# Designing a minibinder against a DUF2383 domain-containing protein

The target is a DUF2383 domain-containing protein.

Target sequence: MEAKATQALVNELIETLKDGQKGYAEAMTDVEDAQLKDTFKKYAAQRASYITELEDQMFKLDLKPDEESSITGTVHRAWINLKGALTSKDNKSILSECERGEDYAKTAYQTALKAQDLPGTLKTVIEKQYQGVQEAHNNIRAMRDSAK

Starting binder: QKLVIALLIEIMKGMKSLDVDKVKEVYKELRAEIKDNLKKEADDNFKELIEAVEAAKKMEENGDDDEDKRGEIWATIELYFRRIAKVVAKSAAQ

Computed backbone of the complex, before any changes:
């Protein structure tokens, strides 16, 4: 696999993880329930840990992190605003938005793992993180389904 | 670069409204602004994007209420849209 393609793939996952970390941090401040706060804190920490693991892989592979561009940032913000403008602040709605973020993360990891000839150590890290993302998705959905 | 950002936003509106023809039409305009060496990468991502938008439209037309399928389709739409936006950003930086 070409180094530029590997670099783009890992940077896409790091971006996904950073978005998820921010999403859980925001959700944590939006809920009153202590158990939900603890869950969101746990998943924000999980995302931070996964970012560090991928950054270590980039360093070992001599890959370059992305620089933020004004075009991408502007479009990303517009996308978030279209999705977030209708979100209510009750627990079920907050959990539903977290699940949508987990759907995105799952899709990003699935797509990354379809790549041919990923470096073996990197592939192993991504596979492990994918399992953690799937577990987080399932737990968030279960909590949403139990919420009022 | 104002034109390119406006075109990306128009594609996003087309995706939200599930207007497949609008998405294709605006992508044709956006593609003309992408440097030649990046057109294949953009086209590969657009193929996946438009297939997912078509799947979302078909799911809506059929009244399919499979929550997992809907979540996967919309996540796929967002993923490939953001990939196209990154190709556009790369083109603008050349």
């Amino acid at each position: 696999m070409e180094a530029k393609a590997t670099q783009a793939l890992v940077n896409e996952l790091i971006e996904t993880l950073k978005d998820g970390q921010k999403g859980y941090a925001e959700a944590m401040t939006d809920v009153e329930d202590a158990q939900l706060k603890d869950t969101f804190k746990k998943y924000a920490a999980q995302r931070a840990s996964y970012i560090t693991e991928l950054e270590d892989q980039m360093f070992k592979l001599d890959l370059k992190p992305d620089e933020e561009s004004s075009i991408t940032g502007t479009v990303h913000r517009a996308w978030i605003n279209l999705k977030g403008a209708l979100t209510s602040k009750d627990n079920k709605s907050i959990l539903s938005e977290c699940e949508r973020g987990e759907d995105y993360a799952k899709t990003a990891y699935q797509t990354a793992l379809k790549a041919q000839d990923l470096p073996g150590t990197l592939k192993t890290v991504i596979e492990k993180q994918y399992q953690g993302v799937q577990e987080a998705h399932n737990n968030i959905r279960a909590m949403r389904d139990s919420a009022k | 670069q104002k034109l390119v950002i406006a075109l990306l936003i128009e594609i996003m509106k087309g995706m939200k409204s599930l207007d497949v023809d609008k998405v294709k039409e605006v992508y044709k305009e956006l593609r003309a602004e992408i440097k030649d060496n990046l057109k294949k990468e953009a086209d590969d991502n657009f193929k996946e994007l438009i297939e997912a938008v078509e799947a979302a439209k078909k799911m809506e037309e059929n009244g399919d209420d499979d929550e997992d399928k809907r979540g996967e389709i919309w996540a796929t739409i967002e993923l490939y849209f953001r990939r196209i936006a990154k190709v556009v950003a790369k083109s603008a930086a050349q």

All structures and binding outcomes here are computed predictions, not measurements.

## Trial 1: Arg82→Glu

Arg82, on binder helix 4, forms salt bridges with target Glu15 and Asp19 and rests against Tyr104. Compared with the starting binder, our first working design, the variant is predicted to bind far more weakly. It finds no reliable binding position, probably because glutamate brings negative charge to an acidic patch.

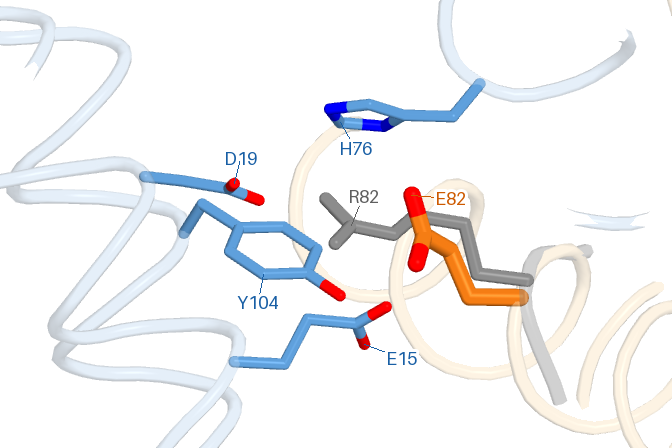
Arg82→Glu overlaid on the earlier pose, with the old side chain gray, the new one orange, and target Glu15, Asp19, His76 and Tyr104 blue. In every panel, a dashed line is a polar contact in that particular model; the discussion ignores those that don't recur across predictions.

## Trial 2: Gln1→Ile and Asp68→Gln

The binder's N-terminal Gln1 touches target Ile71, while Asp68 on helix 4 pairs with target Arg141. Predicted affinity comes out far behind the working design. Ile1 keeps its contact, Gln68 trades the salt bridge for a hydrogen bond, and helix 1 loses some packing. The missing charge may matter, but neither swap is isolated.

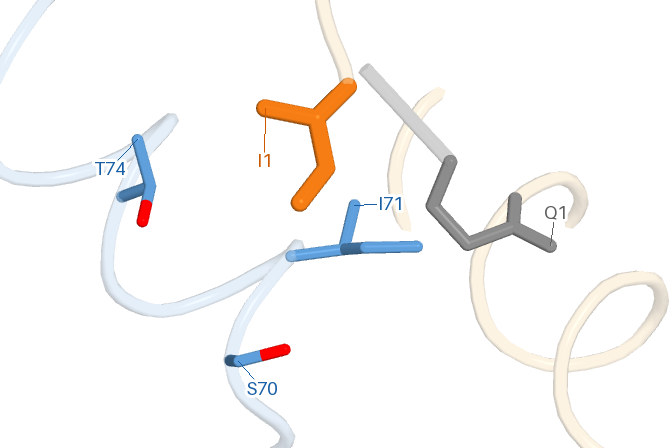
Gln1→Ile near target Ile71 and Thr74, with the old binder overlaid on the new pose.

## Trial 3: Arg83→Ser

Arg83 on helix 4 lies against target Glu12 in a salt bridge. The swap is predicted to strongly disfavor binding. No convincing complex emerges, plausibly because serine lacks both the reach and the charge for that pairing.

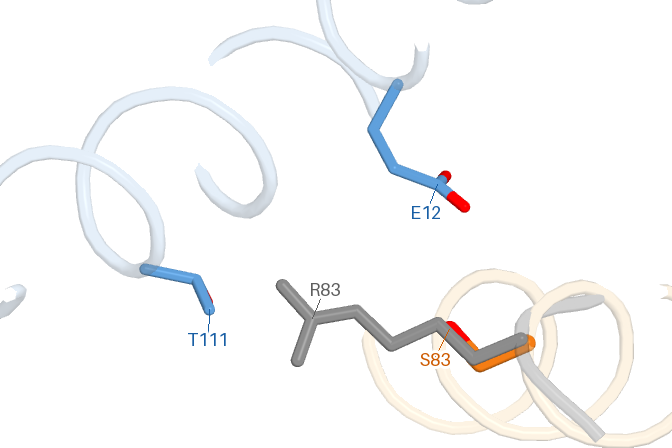
Arg83→Ser beside target Glu12 and Thr111.

## Trial 4: Glu78→Arg and Leu79→Asn

On helix 4, Glu78 pairs with target Lys83, hydrogen-bonds to Trp79 and touches Tyr104. Binder Leu79 nestles among target Glu12, Tyr104, Ala108 and Thr111. Modelled binding is much weaker, with no dependable pose. Arginine could repel Lys83, and polar asparagine may suit leucine's niche poorly.

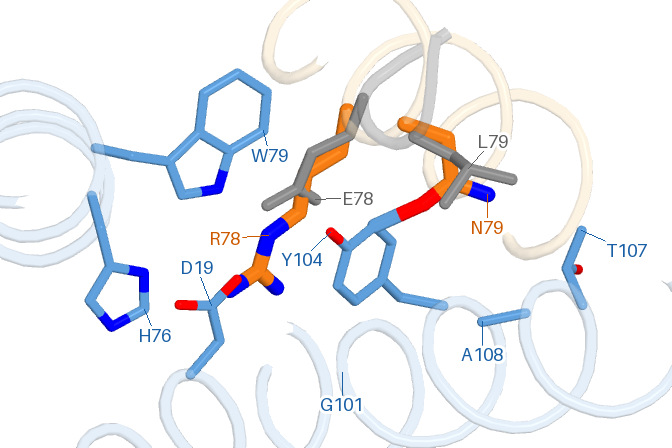
Glu78→Arg and Leu79→Asn near target Trp79, Tyr104 and Ala108.

## Trial 5: Ile77→Val and Ala85→Ser

These helix 4 residues only graze the target, Ile77 at Trp79 and Ala85 at Thr72 and Val75. Computed affinity comes out about even, so the working design stays. Val77 remains peripheral, Ser85 meets target Val75, and helix 1 reshuffles its contacts. Conservative swaps seem tolerated at this edge.

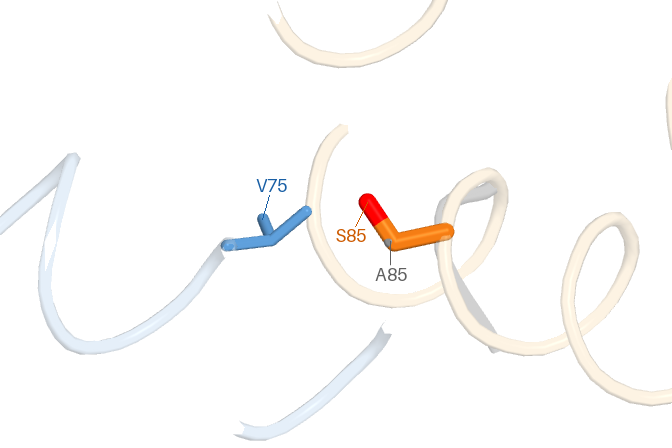
Ala85→Ser beside target Val75.

## Trial 6: Asp68→Pro

Here binder Asp68, the salt-bridge partner of target Arg141, changes alone. Proline is expected to disfavor binding heavily. It still touches Arg141 but cannot pair with its charge, and it may also strain the helix.

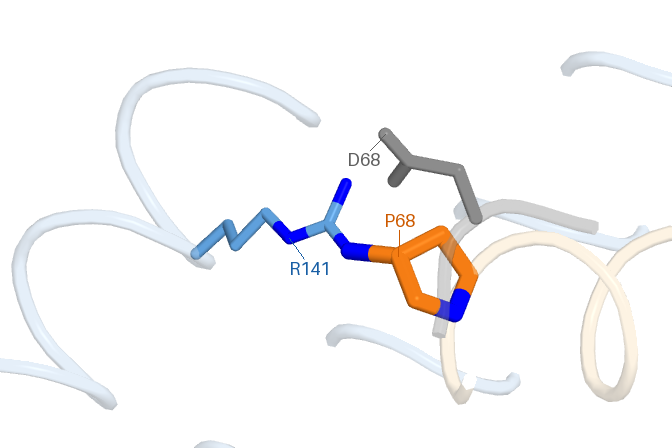
Asp68→Pro beside target Arg141.

## Trial 7: Asp68→Tyr and Gly71→Lys

Binder Asp68 pairs with target Arg141, and nearby Gly71 just brushes target Asp103. The variant is predicted to bind far less tightly, and its placement is uncertain. Losing the salt bridge could explain this, as could crowding from the larger side chains.

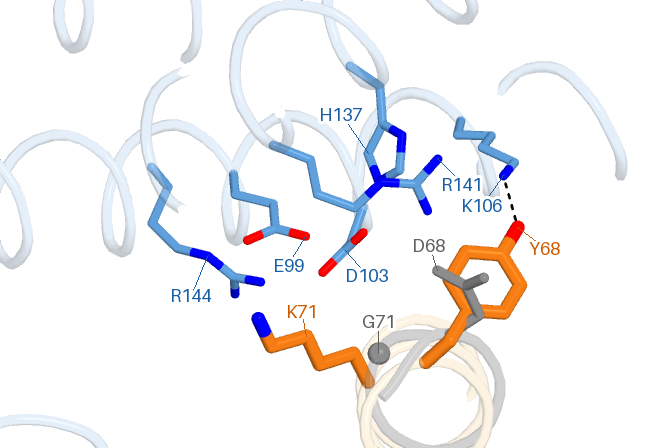
Asp68→Tyr and Gly71→Lys near target Asp103, His137 and Arg141.

## Trial 8: Glu78→Lys and Leu79→Val

Binder Glu78 bridges to target Lys83, while Leu79 fills space by target Tyr104 and Ala108. Predicted affinity falls far behind, without a trustworthy pose. A positive charge beside Lys83 is again suspect, though valine is also shorter than leucine and less suited to helices.

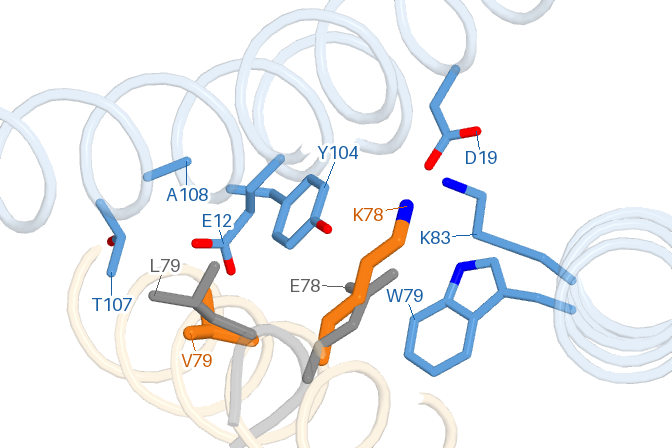
Glu78→Lys and Leu79→Val near target Lys83, Tyr104 and Ala108.

## Trial 9: Met12→Phe and Glu78→Phe

Met12 on helix 1 lies against target Ala78, Trp79 and Leu82, and binder Glu78 contacts the same tryptophan plus Lys83 and Tyr104. Together the swaps sharply disfavor modelled binding. No clear docking arrangement emerges. The rings may crowd Trp79, and phenylalanine cannot replace the salt bridge.

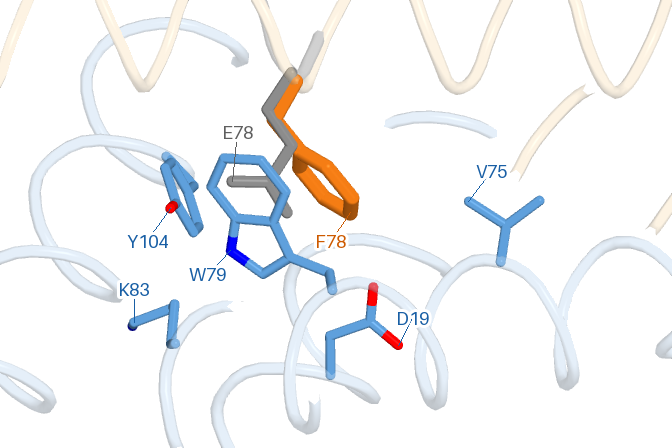
Glu78→Phe near target Trp79, Lys83 and Tyr104.

## Trial 10: Leu8→Ser

Leu8 on helix 1 rests on target Val75. The serine variant is predicted to bind tighter and becomes the working design. Ser8 still touches Val75, while binder Ile5 gains target Thr74 and binder Ile9 gains target Ala78. Binder Arg82 shifts its packing from target Tyr104 to His76. A smaller side chain may let helix 1 settle more snugly.

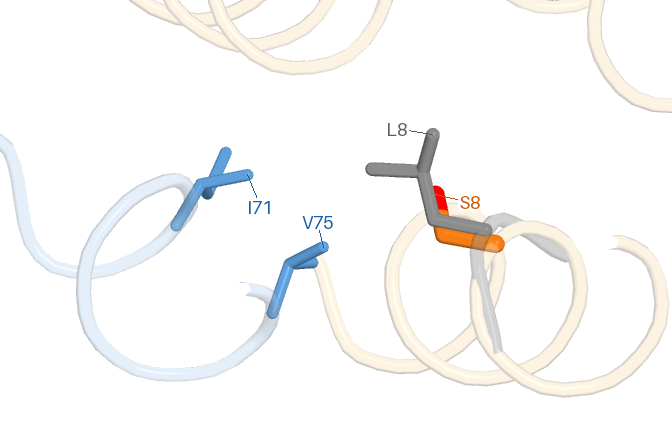
Leu8→Ser beside target Ile71 and Val75.

## Trial 11: Gln1→Asp and Phe81→Tyr

In the working design, Gln1 touches target Ile71, and Phe81 on helix 4 touches target Val75. Computed affinity comes out ahead, and both swaps carry forward. Asp1 keeps Ile71, and Tyr81 reaches target Trp79 as well as Val75, although binder Arg82 leaves target His76. The added aromatic packing may help, but Asp1 could also contribute.

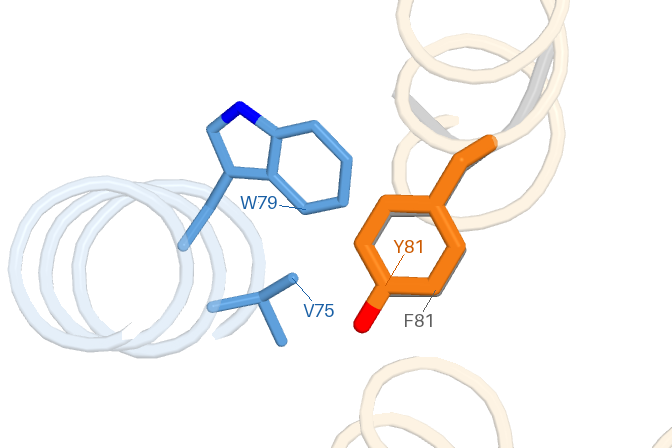
Phe81→Tyr beside target Val75 and Trp79.

## Trial 12: Met12→Ala and Ala93→Lys

Binder Met12 covers target Ala78, Trp79 and Leu82, while Ala93, near the end of helix 4, has no lasting contact. The pair is predicted to favor binding and joins the working design. Ala12 retains only Trp79, and Lys93 forms a salt bridge with target Glu67. Binder Ser8, Lys13 and Arg82 pick up packing against target Val75, Leu82 and His76, respectively. The new charge pair, reduced bulk or both could be responsible.

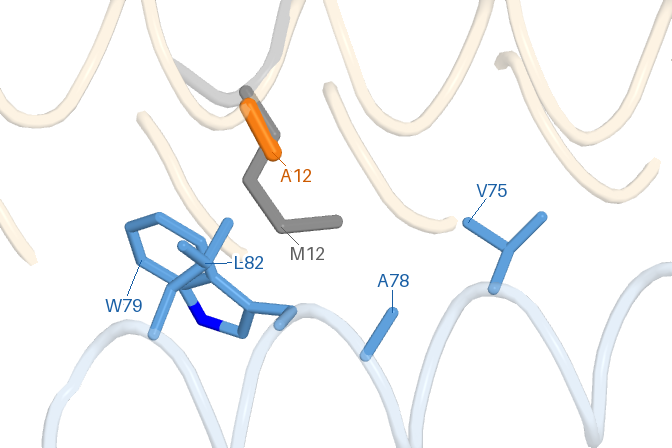
Met12→Ala near target Ala78, Trp79 and Leu82.

## Trial 13: Ala92→Glu

Ala92 on helix 4 only skims target Ile71. The variant is expected to bind far more weakly than the working design. Glu92 finds no stable partner, binder Asp1 and Ile5 lose Ile71, and Ser8 loses target Val75. A charge beside this hydrophobic patch may unsettle helix 1.

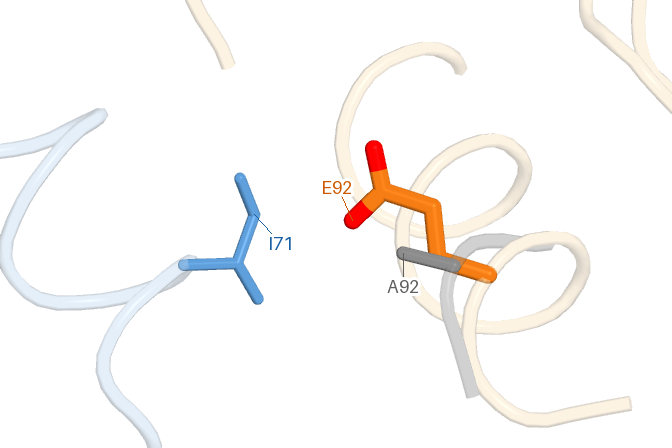
Ala92→Glu beside target Ile71.

## Trial 14: Glu72→Asp and Tyr81→Phe

Glu72 on helix 4 lightly contacts target Thr107 and Gln110, and binder Tyr81 sits against target Val75 and Trp79. Predicted affinity comes out behind. Phe81 keeps the same partners, while Asp72 pairs with target Lys106 but approaches the target's negative Asp103. That repulsion or the missing tyrosine hydroxyl might account for the drop.

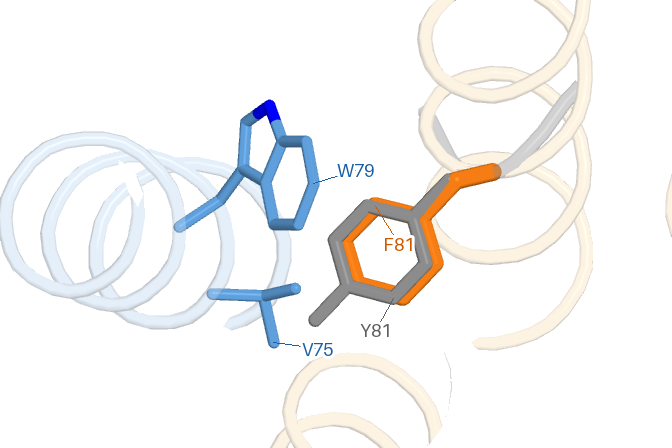
Tyr81→Phe beside target Val75 and Trp79.

## Trial 15: Arg83→Ala

Binder Arg83 still pairs with target Glu12. Alanine strongly disfavors computed binding. It makes no lasting contact, binder Leu79 loses target Glu12 and Ala108, and binder Lys93 loses its salt bridge. Binder Lys86 picks up Glu12 but apparently cannot compensate. As with serine, the likely cost is losing a long, positive side chain.

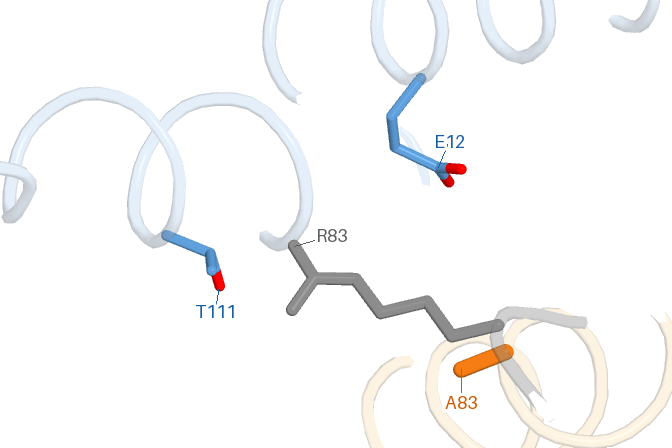
Arg83→Ala beside target Glu12 and Thr111.

## Trial 16: Asp68→Gln and Glu72→His

Binder Asp68 bridges to target Arg141, while Glu72 grazes target Thr107 and Gln110. Modelled binding is weaker than the working design's. His72 packs against and hydrogen-bonds to Thr107, but Gln68 merely touches Arg141. The lost salt bridge probably outweighs any gain from histidine.

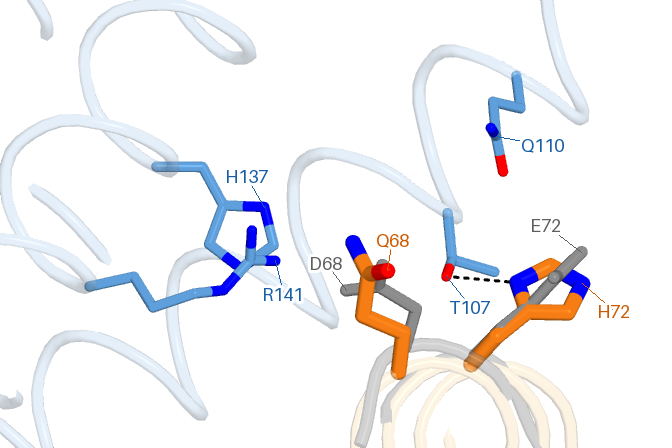
Asp68→Gln and Glu72→His near target Thr107, Gln110 and Arg141.

## Trial 17: Glu78→Lys and Arg83→Gln

Binder Glu78 and Arg83 pair with target Lys83 and Glu12, respectively. Predicted affinity trails far behind, with no reliable pose. Reversing one charge and removing the other likely breaks both pairings, though their effects cannot be separated here.

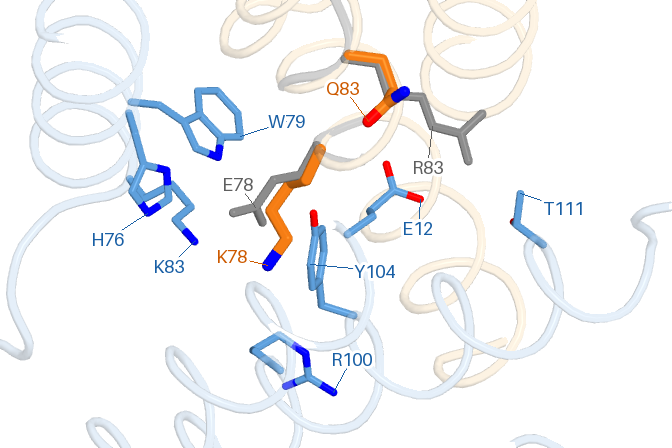
Glu78→Lys and Arg83→Gln overlaid on the earlier pose, near target Glu12, Trp79 and Lys83.

## The final design

The best design overall comes from trial 12 and carries Gln1→Asp, Leu8→Ser, Met12→Ala, Phe81→Tyr and Ala93→Lys. It is predicted to bind far better than the start, with a confidently modelled interface.

Final binder: DKLVIALSIEIAKGMKSLDVDKVKEVYKELRAEIKDNLKKEADDNFKELIEAVEAAKKMEENGDDDEDKRGEIWATIELYYRRIAKVVAKSAKQ

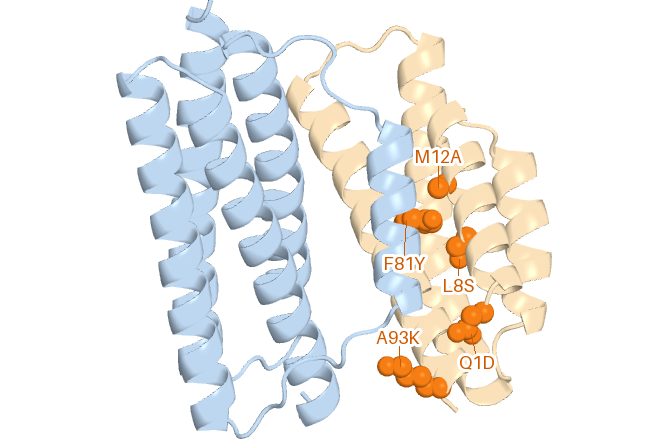
The final complex, with the target pale blue, the binder pale orange and changed side chains as orange spheres.

## What this target wants from a binder

The predictions favor complementary charges along helix 4: binder Asp68 and Glu78 facing target Arg141 and Lys83, Arg82 facing target Glu15 and Asp19, and Arg83 facing target Glu12. Single swaps support positions 68, 82 and 83, whereas Glu78 and its hydrophobic neighbor Leu79 change only in combinations.

Against the target's hydrophobic face from Ile71 to Leu82, they favor a small side chain at binder position 8, with Ile5 and Ile9 supplying packing. Small Ala12 with positive Lys93, and aromatic Tyr81 with Asp1, are favored as pairs.

The predictions argue against neutralizing or reversing those helix 4 charges and against glutamate at binder position 92. More tentatively, they discourage adding bulk at binder positions 12 and 71 or replacing Leu79 with something shorter or polar.